# Mutations in a nanobody directed at an eL8-family protein

The target was a Bacillota ribosomal protein eL8/eL30/eS12/Gadd45 domain-containing protein.

Target sequence: MDILNETAPEVPPSLWELRTEQKVVGVKQLKKALREGRAQRVFLAENADPHLTASVVQLCSQCQVPCTWVSTMEDLGRACGIHVGAAAAAVITPGT

Starting nanobody binder, numbered sequentially along the chain: EVQLVESGGGLVQPGGSLTLSCAASGFTVSTNTMAWYRQAPGKKRELVAGISYLGITHYMDSVKGRFTISRDNAKNSVYLQMNSLRAEDTAVYYCATALEIYEGSSLISRPKPLWGQGTLVTVSS

Computed backbone of the complex, before any changes:
């Protein structure tokens, strides 16, 4: 038994909000949510394409939305409940 | 100094209730997303319930309807009300957050996890 796997949660405290239904995954959907004022908090993977993440950081600054770096696309994808890596995700406001 | 201190664990019979408390110091629960995790022997630590700084709550499926997370901003504390307890709820329960470490901007951060020391809940007849 791997002791590190035994003590490490699958969804860490920094990312558990992405297990809710109130999220978008992927740079295009995230940018749309930011422009529409629906994004509450943005997560970016440090090992994603720097051109994509830089554009998201700039948009987060313009929209005054907090943006948090996470280590890898794998970690972010796993937190979102998907089987692939994700470069970006956001927690969004519920609908009406 | 920054810390989380859990309390309220103990031995309880199946079907019973217990309230866990998590007192935070060195930071404010109202501006942080807070969660309860649990770890049974030989298993991974798993998310039980969370409450975001916006008040959005989340529960794992097996506790939904039985457990309630709440916070008291005046006491800088988070609670987990556990009802209809079952043997499989036996675990060490941890309060957790991710503190945001900013790099010169109040909008850009990296998270640092913060865990309490845990409180043991045993559900047994």
């Amino acid at each position: 038994m791997d002791i590190l796997n035994e003590t490490a949660p699958e969804v860490p405290p920094s990312l558990w909000e992405l297990r809710t239904e109130q999220k978008v995954v992927g740079v295009k959907q995230l940018k749309k949510a930011l422009r529409e004022g629906r994004a509450q908090r943005v997560f970016l993977a440090e090992n994603a394409d720097p051109h994509l993440t830089a554009s998201v950081v700039q948009l987060c600054s313009q929209c005054q939305v907090p943006c948090t770096w996470v280590s890898t696309m794998e970690d972010l994808g796993r937190a979102c409940g998907i089987h692939v890596g994700a470069a970006a995700a956001a927690v969004i406001t519920p609908g009406t | 100094e920054v810390q989380l201190v859990e309390s309220g664990g103990g031995l309880v019979q199946p079907g019973g209730s217990l309230t866990l408390s998590c007192a935070a110091s060195g930071f404010t629960v109202s501006t942080n997303t807070m969660a309860w995790y649990r770890q049974a022997p030989g298993k991974k630590r798993e998310l039980v319930a969370g409450i975001s700084y916006l008040g959005i709550t989340h529960y794992m499926d097996s506790v939904k309807g039985r457990f309630t997370i709440s916070r008291d901003n005046a006491k800088n504390s988070v609670y987990l009300q556990m009802n209809s307890l079952r043997a499989e709820d036996t675990a060490v329960y941890y309060c957790a957050t991710a503190l945001e470490i900013y790099e010169g901007s109040s909008l850009i951060s990296r998270p640092k996890p913060l865990w309490g020391q845990g409180t043991l809940v045993t559900v047994s007849s």

All structures and changes in binding were computed, not measured.

1. The binder mutation H58I replaced a CDR2 histidine lying against target W16, R19 and T20. The mutant was expected to bind far more weakly than the incumbent, here the starting design. It could not be placed reliably on the target, leaving the loss unexplained.

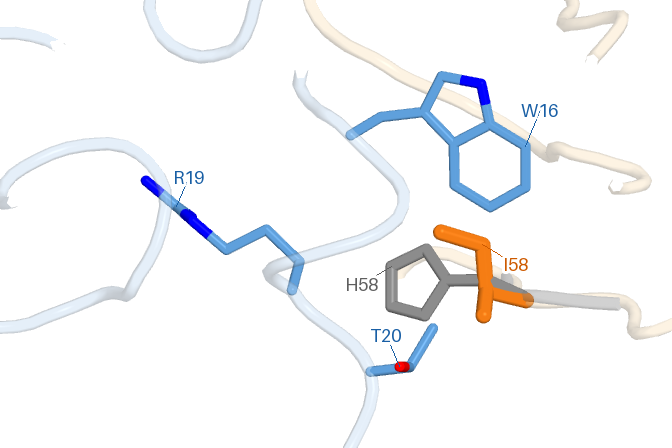
H58I overlaid on the earlier pose, with the old side chain gray, the new one orange and target W16, R19 and T20 blue. In every panel, a dashed line is a polar contact in that particular model; a bond that most other predictions lack is treated as absent in the text.

2. E100R reversed the charge of a CDR3 glutamate that formed a salt bridge with target R41 and a hydrogen bond with T68. The predicted consequence was much worse binding. No dependable complex emerged, plausibly because the two arginines repelled each other.

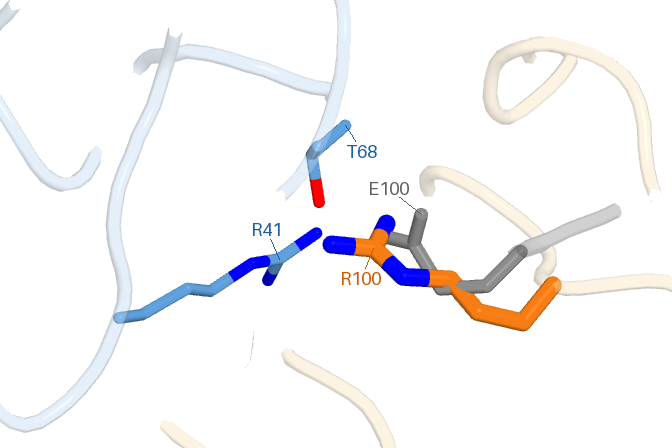
E100R overlaid on the earlier pose, with target R41 and T68.

3. L54F enlarged a CDR2 leucine touching target Q40, while R110K replaced a CDR3 arginine that paired with target E46 and rested on W69. The modelled interaction was greatly weakened, and its geometry became uncertain. Charge was conserved, suggesting that shape or hydrogen bonding mattered at one or both sites.

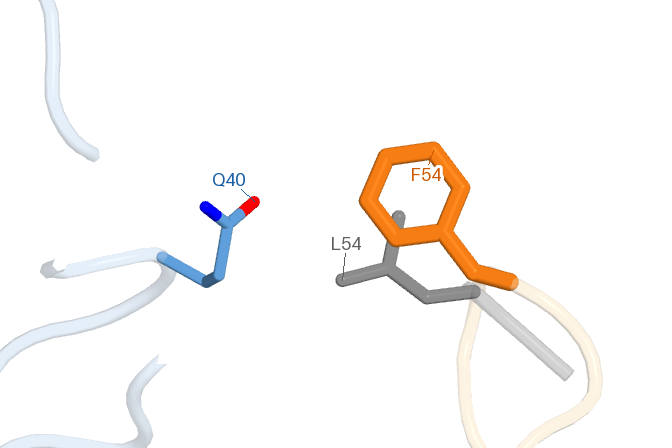
L54F overlaid on the earlier pose, with target Q40.

4. In CDR3, T97L altered a residue grazing target P13, and L107E one that contacted target Q64 and P66 and paired with the C67 backbone. This set fell far below the incumbent in predicted binding. No convincing placement was found; a charge at 107 or added bulk at 97 may have been responsible.

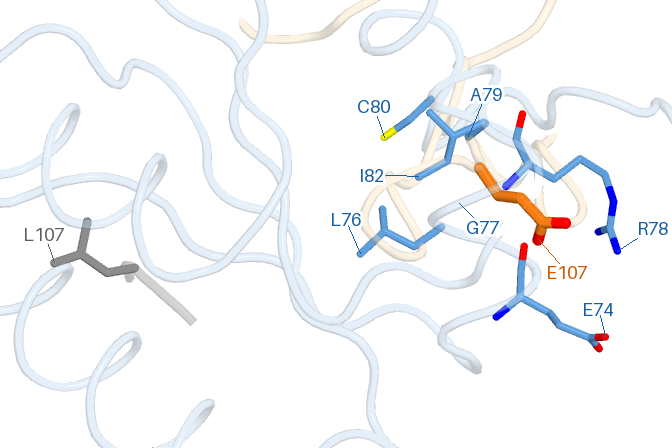
L107E overlaid on the earlier pose, with target E74, L76, R78 and I82.

5. P113E replaced a CDR3 proline that only brushed target P13. Carrying it, the nanobody was predicted to be a stronger binder, and it became the incumbent. The glutamate lay against target P13 and hydrogen-bonded to S14, probably helped by a reach and polarity that proline lacked.

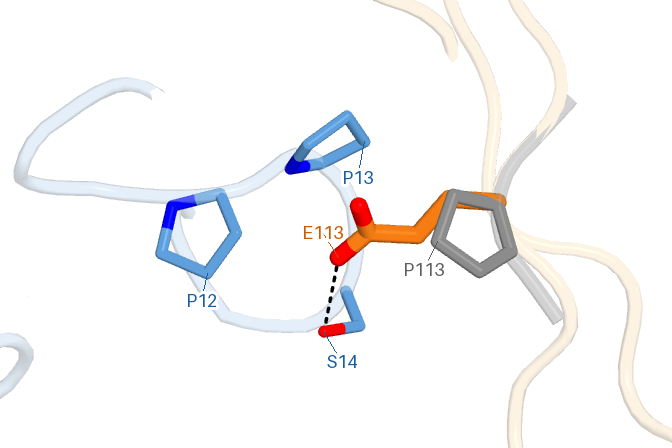
P113E with target P12, P13 and S14.

6. In CDR3, A98K lengthened an alanine seated against target P13 and S14, and R110S removed the arginine engaging target E46 and W69. Far weaker binding than the incumbent's was expected. The mutant had no reliable binding mode, perhaps through crowding at 98, loss of the salt bridge, or both.

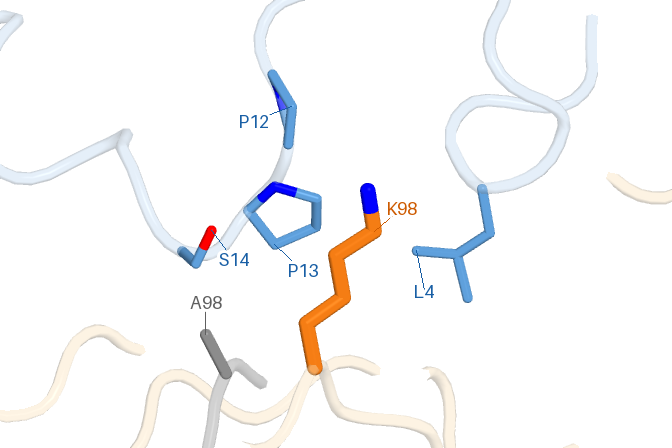
A98K with target L4, P12, P13 and S14.

7. H58I, at the histidine touching target W16 and R19, was combined with L107P, at the leucine contacting target Q64, P66 and C67. Computed binding improved, and both mutations were carried forward. Binder I58 kept the histidine's partners, P107 instead met target V57, and binder I108 gained target C67, T68 and W69. Since H58I alone had fared badly, the gain plausibly reflected proline reshaping CDR3, although P113E was now also present.

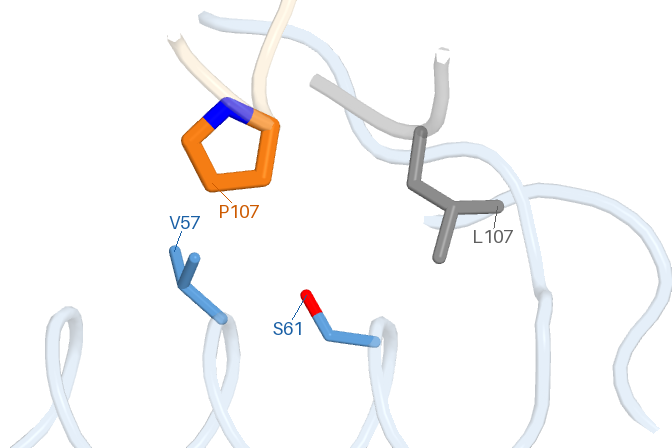
L107P with target V57 and S61, the old binder overlaid on the new pose.

8. T33H changed a CDR1 threonine lying against target W16 and E17, while R110V replaced the partner of target E46 and W69. The predicted interaction was severely weakened. Binder H33 touched target P13 instead, and V110 made no lasting contact. Either the lost packing in CDR1 or the lost ion pair could have accounted for this.

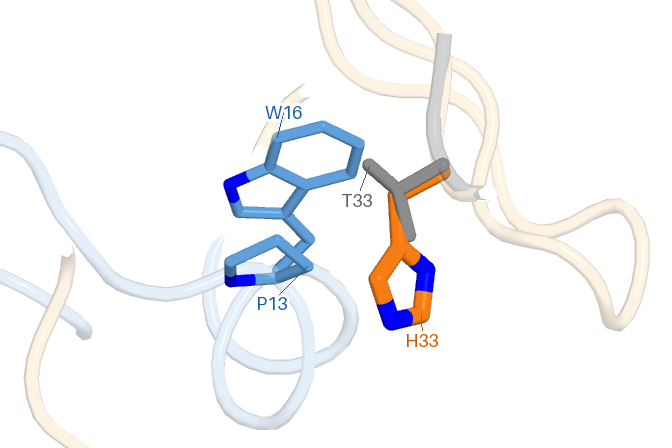
T33H with target P13 and W16, the old binder overlaid on the new pose.

9. Y53D replaced a CDR2 tyrosine in marginal contact with target E17, Q40 and R41. The mutant outperformed the incumbent in predicted binding and succeeded it. The aspartate took over the salt bridge to target R41 from binder E100, while binder S52 gained contact with target W16 and a hydrogen bond to E17. These gains apparently outweighed the aspartate's proximity to the like-charged target E17.

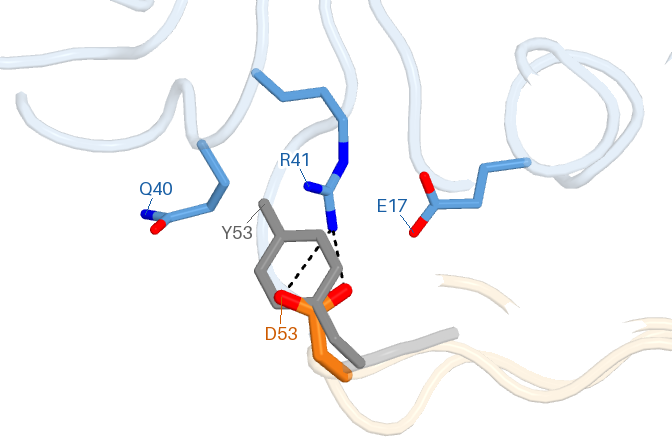
Y53D with target E17, Q40 and R41.

10. In CDR2, T57I changed a residue skimming target W16 and T20, and I58V shortened one resting on target W16, R19 and T20. With both, the nanobody was predicted to bind about as well as the incumbent, which was retained. Binder I57 made no steady contact and V58 still met target W16 and R19, which seemingly sufficed.

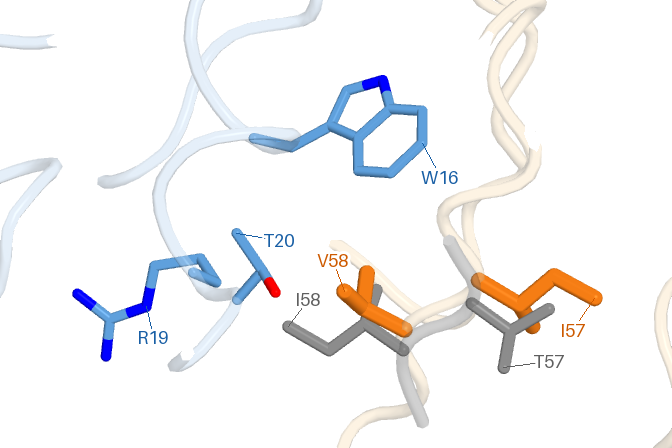
I58V and T57I with target W16, R19 and T20.

11. S52K replaced the CDR2 serine that touched target W16 and hydrogen-bonded to E17. The mutant was expected to bind more weakly than the incumbent. The lysine formed a salt bridge with target E17, but binder D53 lost its own to target R41, which returned to binder E100. The longer side chain probably unsettled its neighbours.

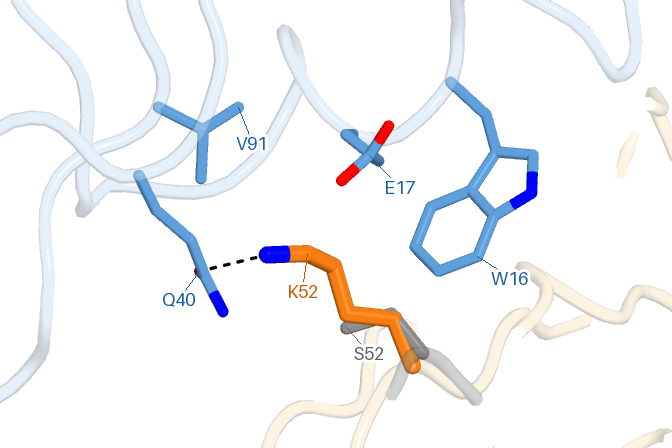
S52K with target W16, E17, Q40 and V91.

12. L54G removed a side chain lying against target Q40 and R41, and E113D shortened one touching target P13. The modelled consequence was worse binding. Binder D113 still reached target P13, but G54 had no stable partner and binder S52 lost its hydrogen bond. A looser CDR2 was a plausible cause, though neither mutation was tested alone.

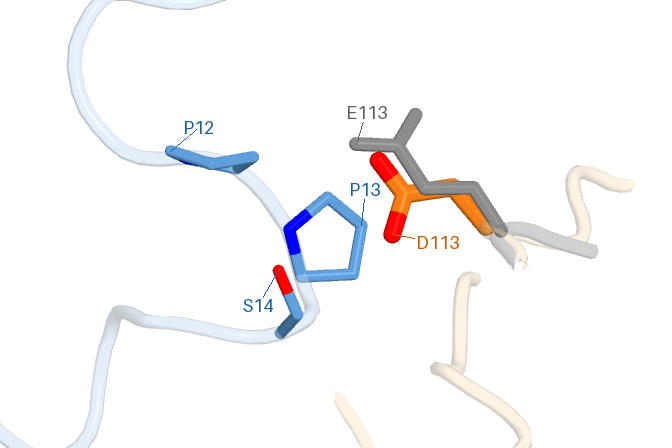
E113D with target P12, P13 and S14.

13. G50N added a side chain to a CDR2 glycine that scarcely met target W16. The computed interaction was sharply weakened. The asparagine made little contact itself, while framework L47 lost target W16 and framework Y37 lost its hydrogen bond to the target P12 backbone. Glycine presumably left room for the tryptophan to settle.

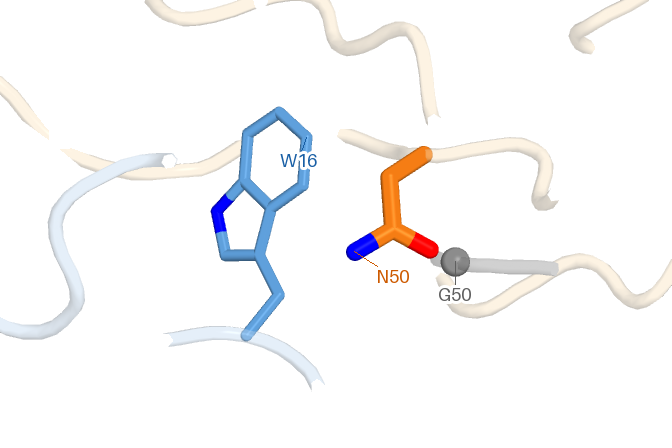
G50N with target W16.

14. T33G removed a threonine that hydrogen-bonded to the target P13 backbone and touched W16 and E17; S109W replaced a CDR3 serine hydrogen-bonded along the target strand at C67, T68 and W69. The pair greatly underperformed the incumbent in predicted binding. No trustworthy complex resulted, possibly because glycine gave up contacts or tryptophan obstructed strand pairing.

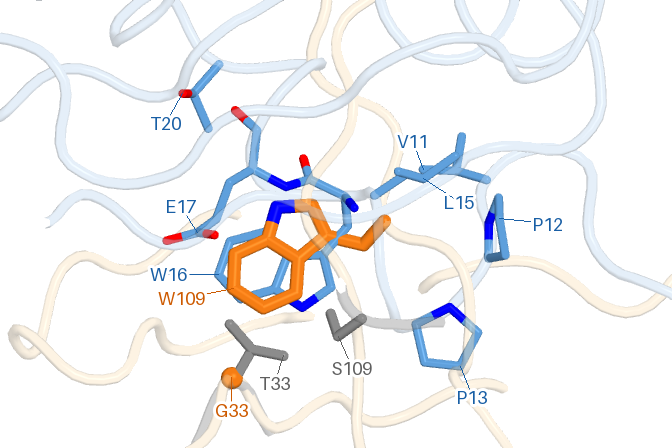
S109W and T33G overlaid on the earlier pose, with target P13, W16 and E17.

15. I56R replaced a CDR2 isoleucine resting on target T20 and Q22. With arginine there, the nanobody was predicted to be a weaker binder. New hydrogen bonds reached target Q40 and the I92 backbone, but apparently did not repay the contacts lost by binder S52 and L54.

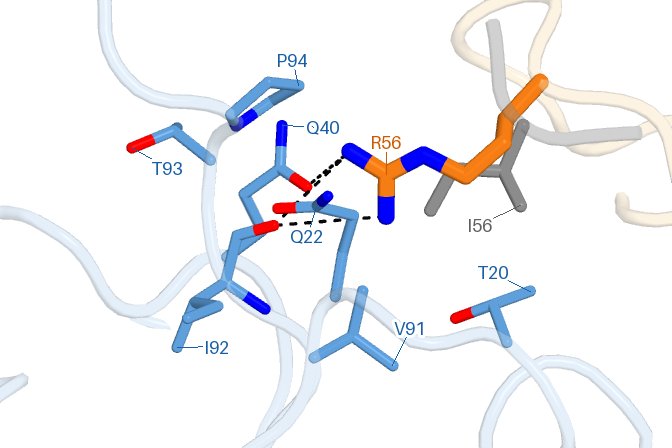
I56R with target T20, Q22, Q40 and I92.

16. T33L replaced the threonine engaging target P13, W16 and E17, and E113K reversed the charge of the glutamate beside target P13. Much weaker binding than the incumbent's was anticipated by the prediction. The placement was uncertain, but the loss was consistent with a need for threonine's small, polar side chain, without excluding harm from the lysine.

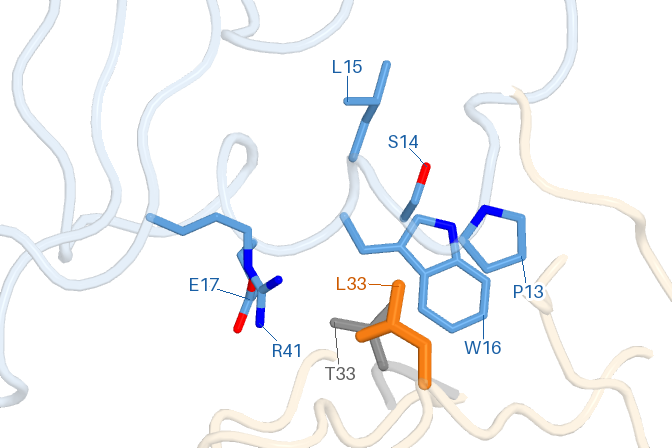
T33L with target P13, W16, E17 and R41.

17. I56T and I58R replaced two CDR2 isoleucines, the first touching target T20 and Q22, the second target W16, R19 and T20. Predicted binding worsened. Binder R58 added a hydrogen bond to the target R19 backbone, but T56 merely grazed target W16, and binder S52 and L54 again lost contacts. This patch seemed better served by nonpolar packing.

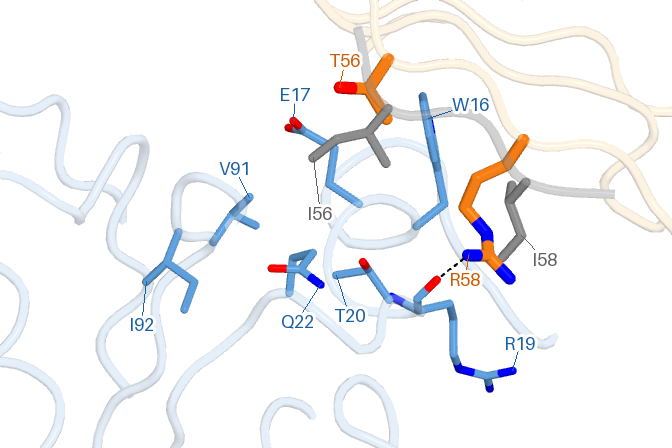
I58R and I56T with target W16, R19, T20 and Q22.

18. S52P replaced the serine that lay against target W16 and hydrogen-bonded to E17. The modelled interaction was weakened. Proline touched both residues but could not donate the hydrogen bond, and binder L54 and I56 lost contacts, suggesting a distorted loop.

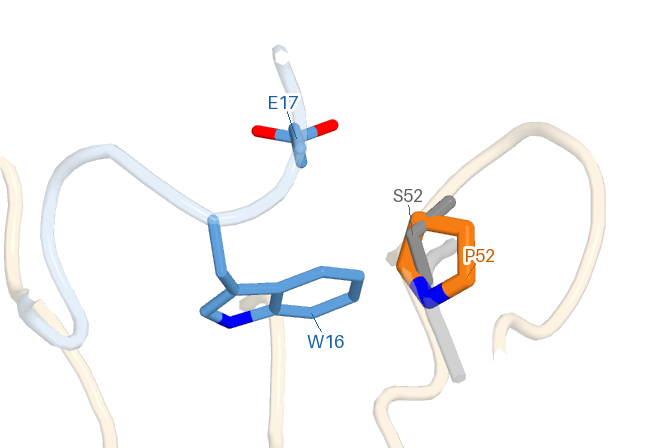
S52P with target W16 and E17.

The best design was mutant 9, which carried Y53D, H58I, L107P and P113E. It was predicted to bind far better than the starting design, through a confidently modelled interface.

Final sequence: EVQLVESGGGLVQPGGSLTLSCAASGFTVSTNTMAWYRQAPGKKRELVAGISDLGITIYMDSVKGRFTISRDNAKNSVYLQMNSLRAEDTAVYYCATALEIYEGSSPISRPKELWGQGTLVTVSS

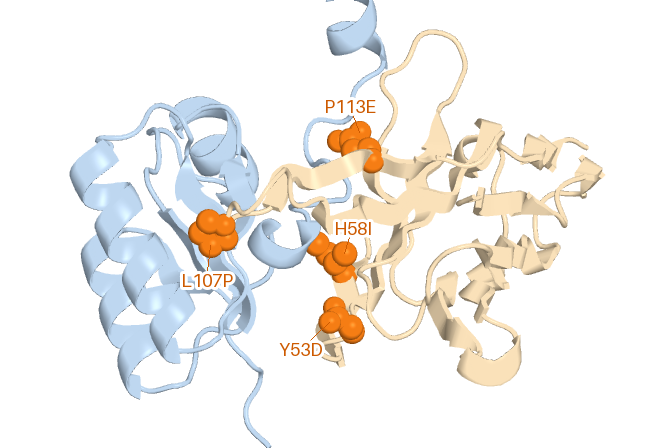
The final complex, with the target pale blue, the binder pale orange and the side chains that differ from the start as orange spheres.

The predictions favored a binder covering three neighbouring surfaces. Target P9, P13 and S14 were met by aromatic Y37 and W115, small A96 and A98, and T33 and E113 of the binder. Around target W16, E17 and R41, the preferred CDR2 had glycine at 50, a small hydrogen-bond donor at 52, an acid at 53 and aliphatic side chains at 54, 56 and 58. Along the target strand from C67 to W69, the favored CDR3 had proline at 107, a hydrophobic residue at 108, a strand-pairing serine at 109 and arginine at 110 for target E46.

The predictions disfavored G50N, proline at binder position 52, and positive charge at 52, 56 or 100. Every replacement of binder T33 or R110 also fared badly, although always alongside a second mutation. A new salt bridge or hydrogen bond in CDR2 was not favored when it cost the rest of that loop its contacts.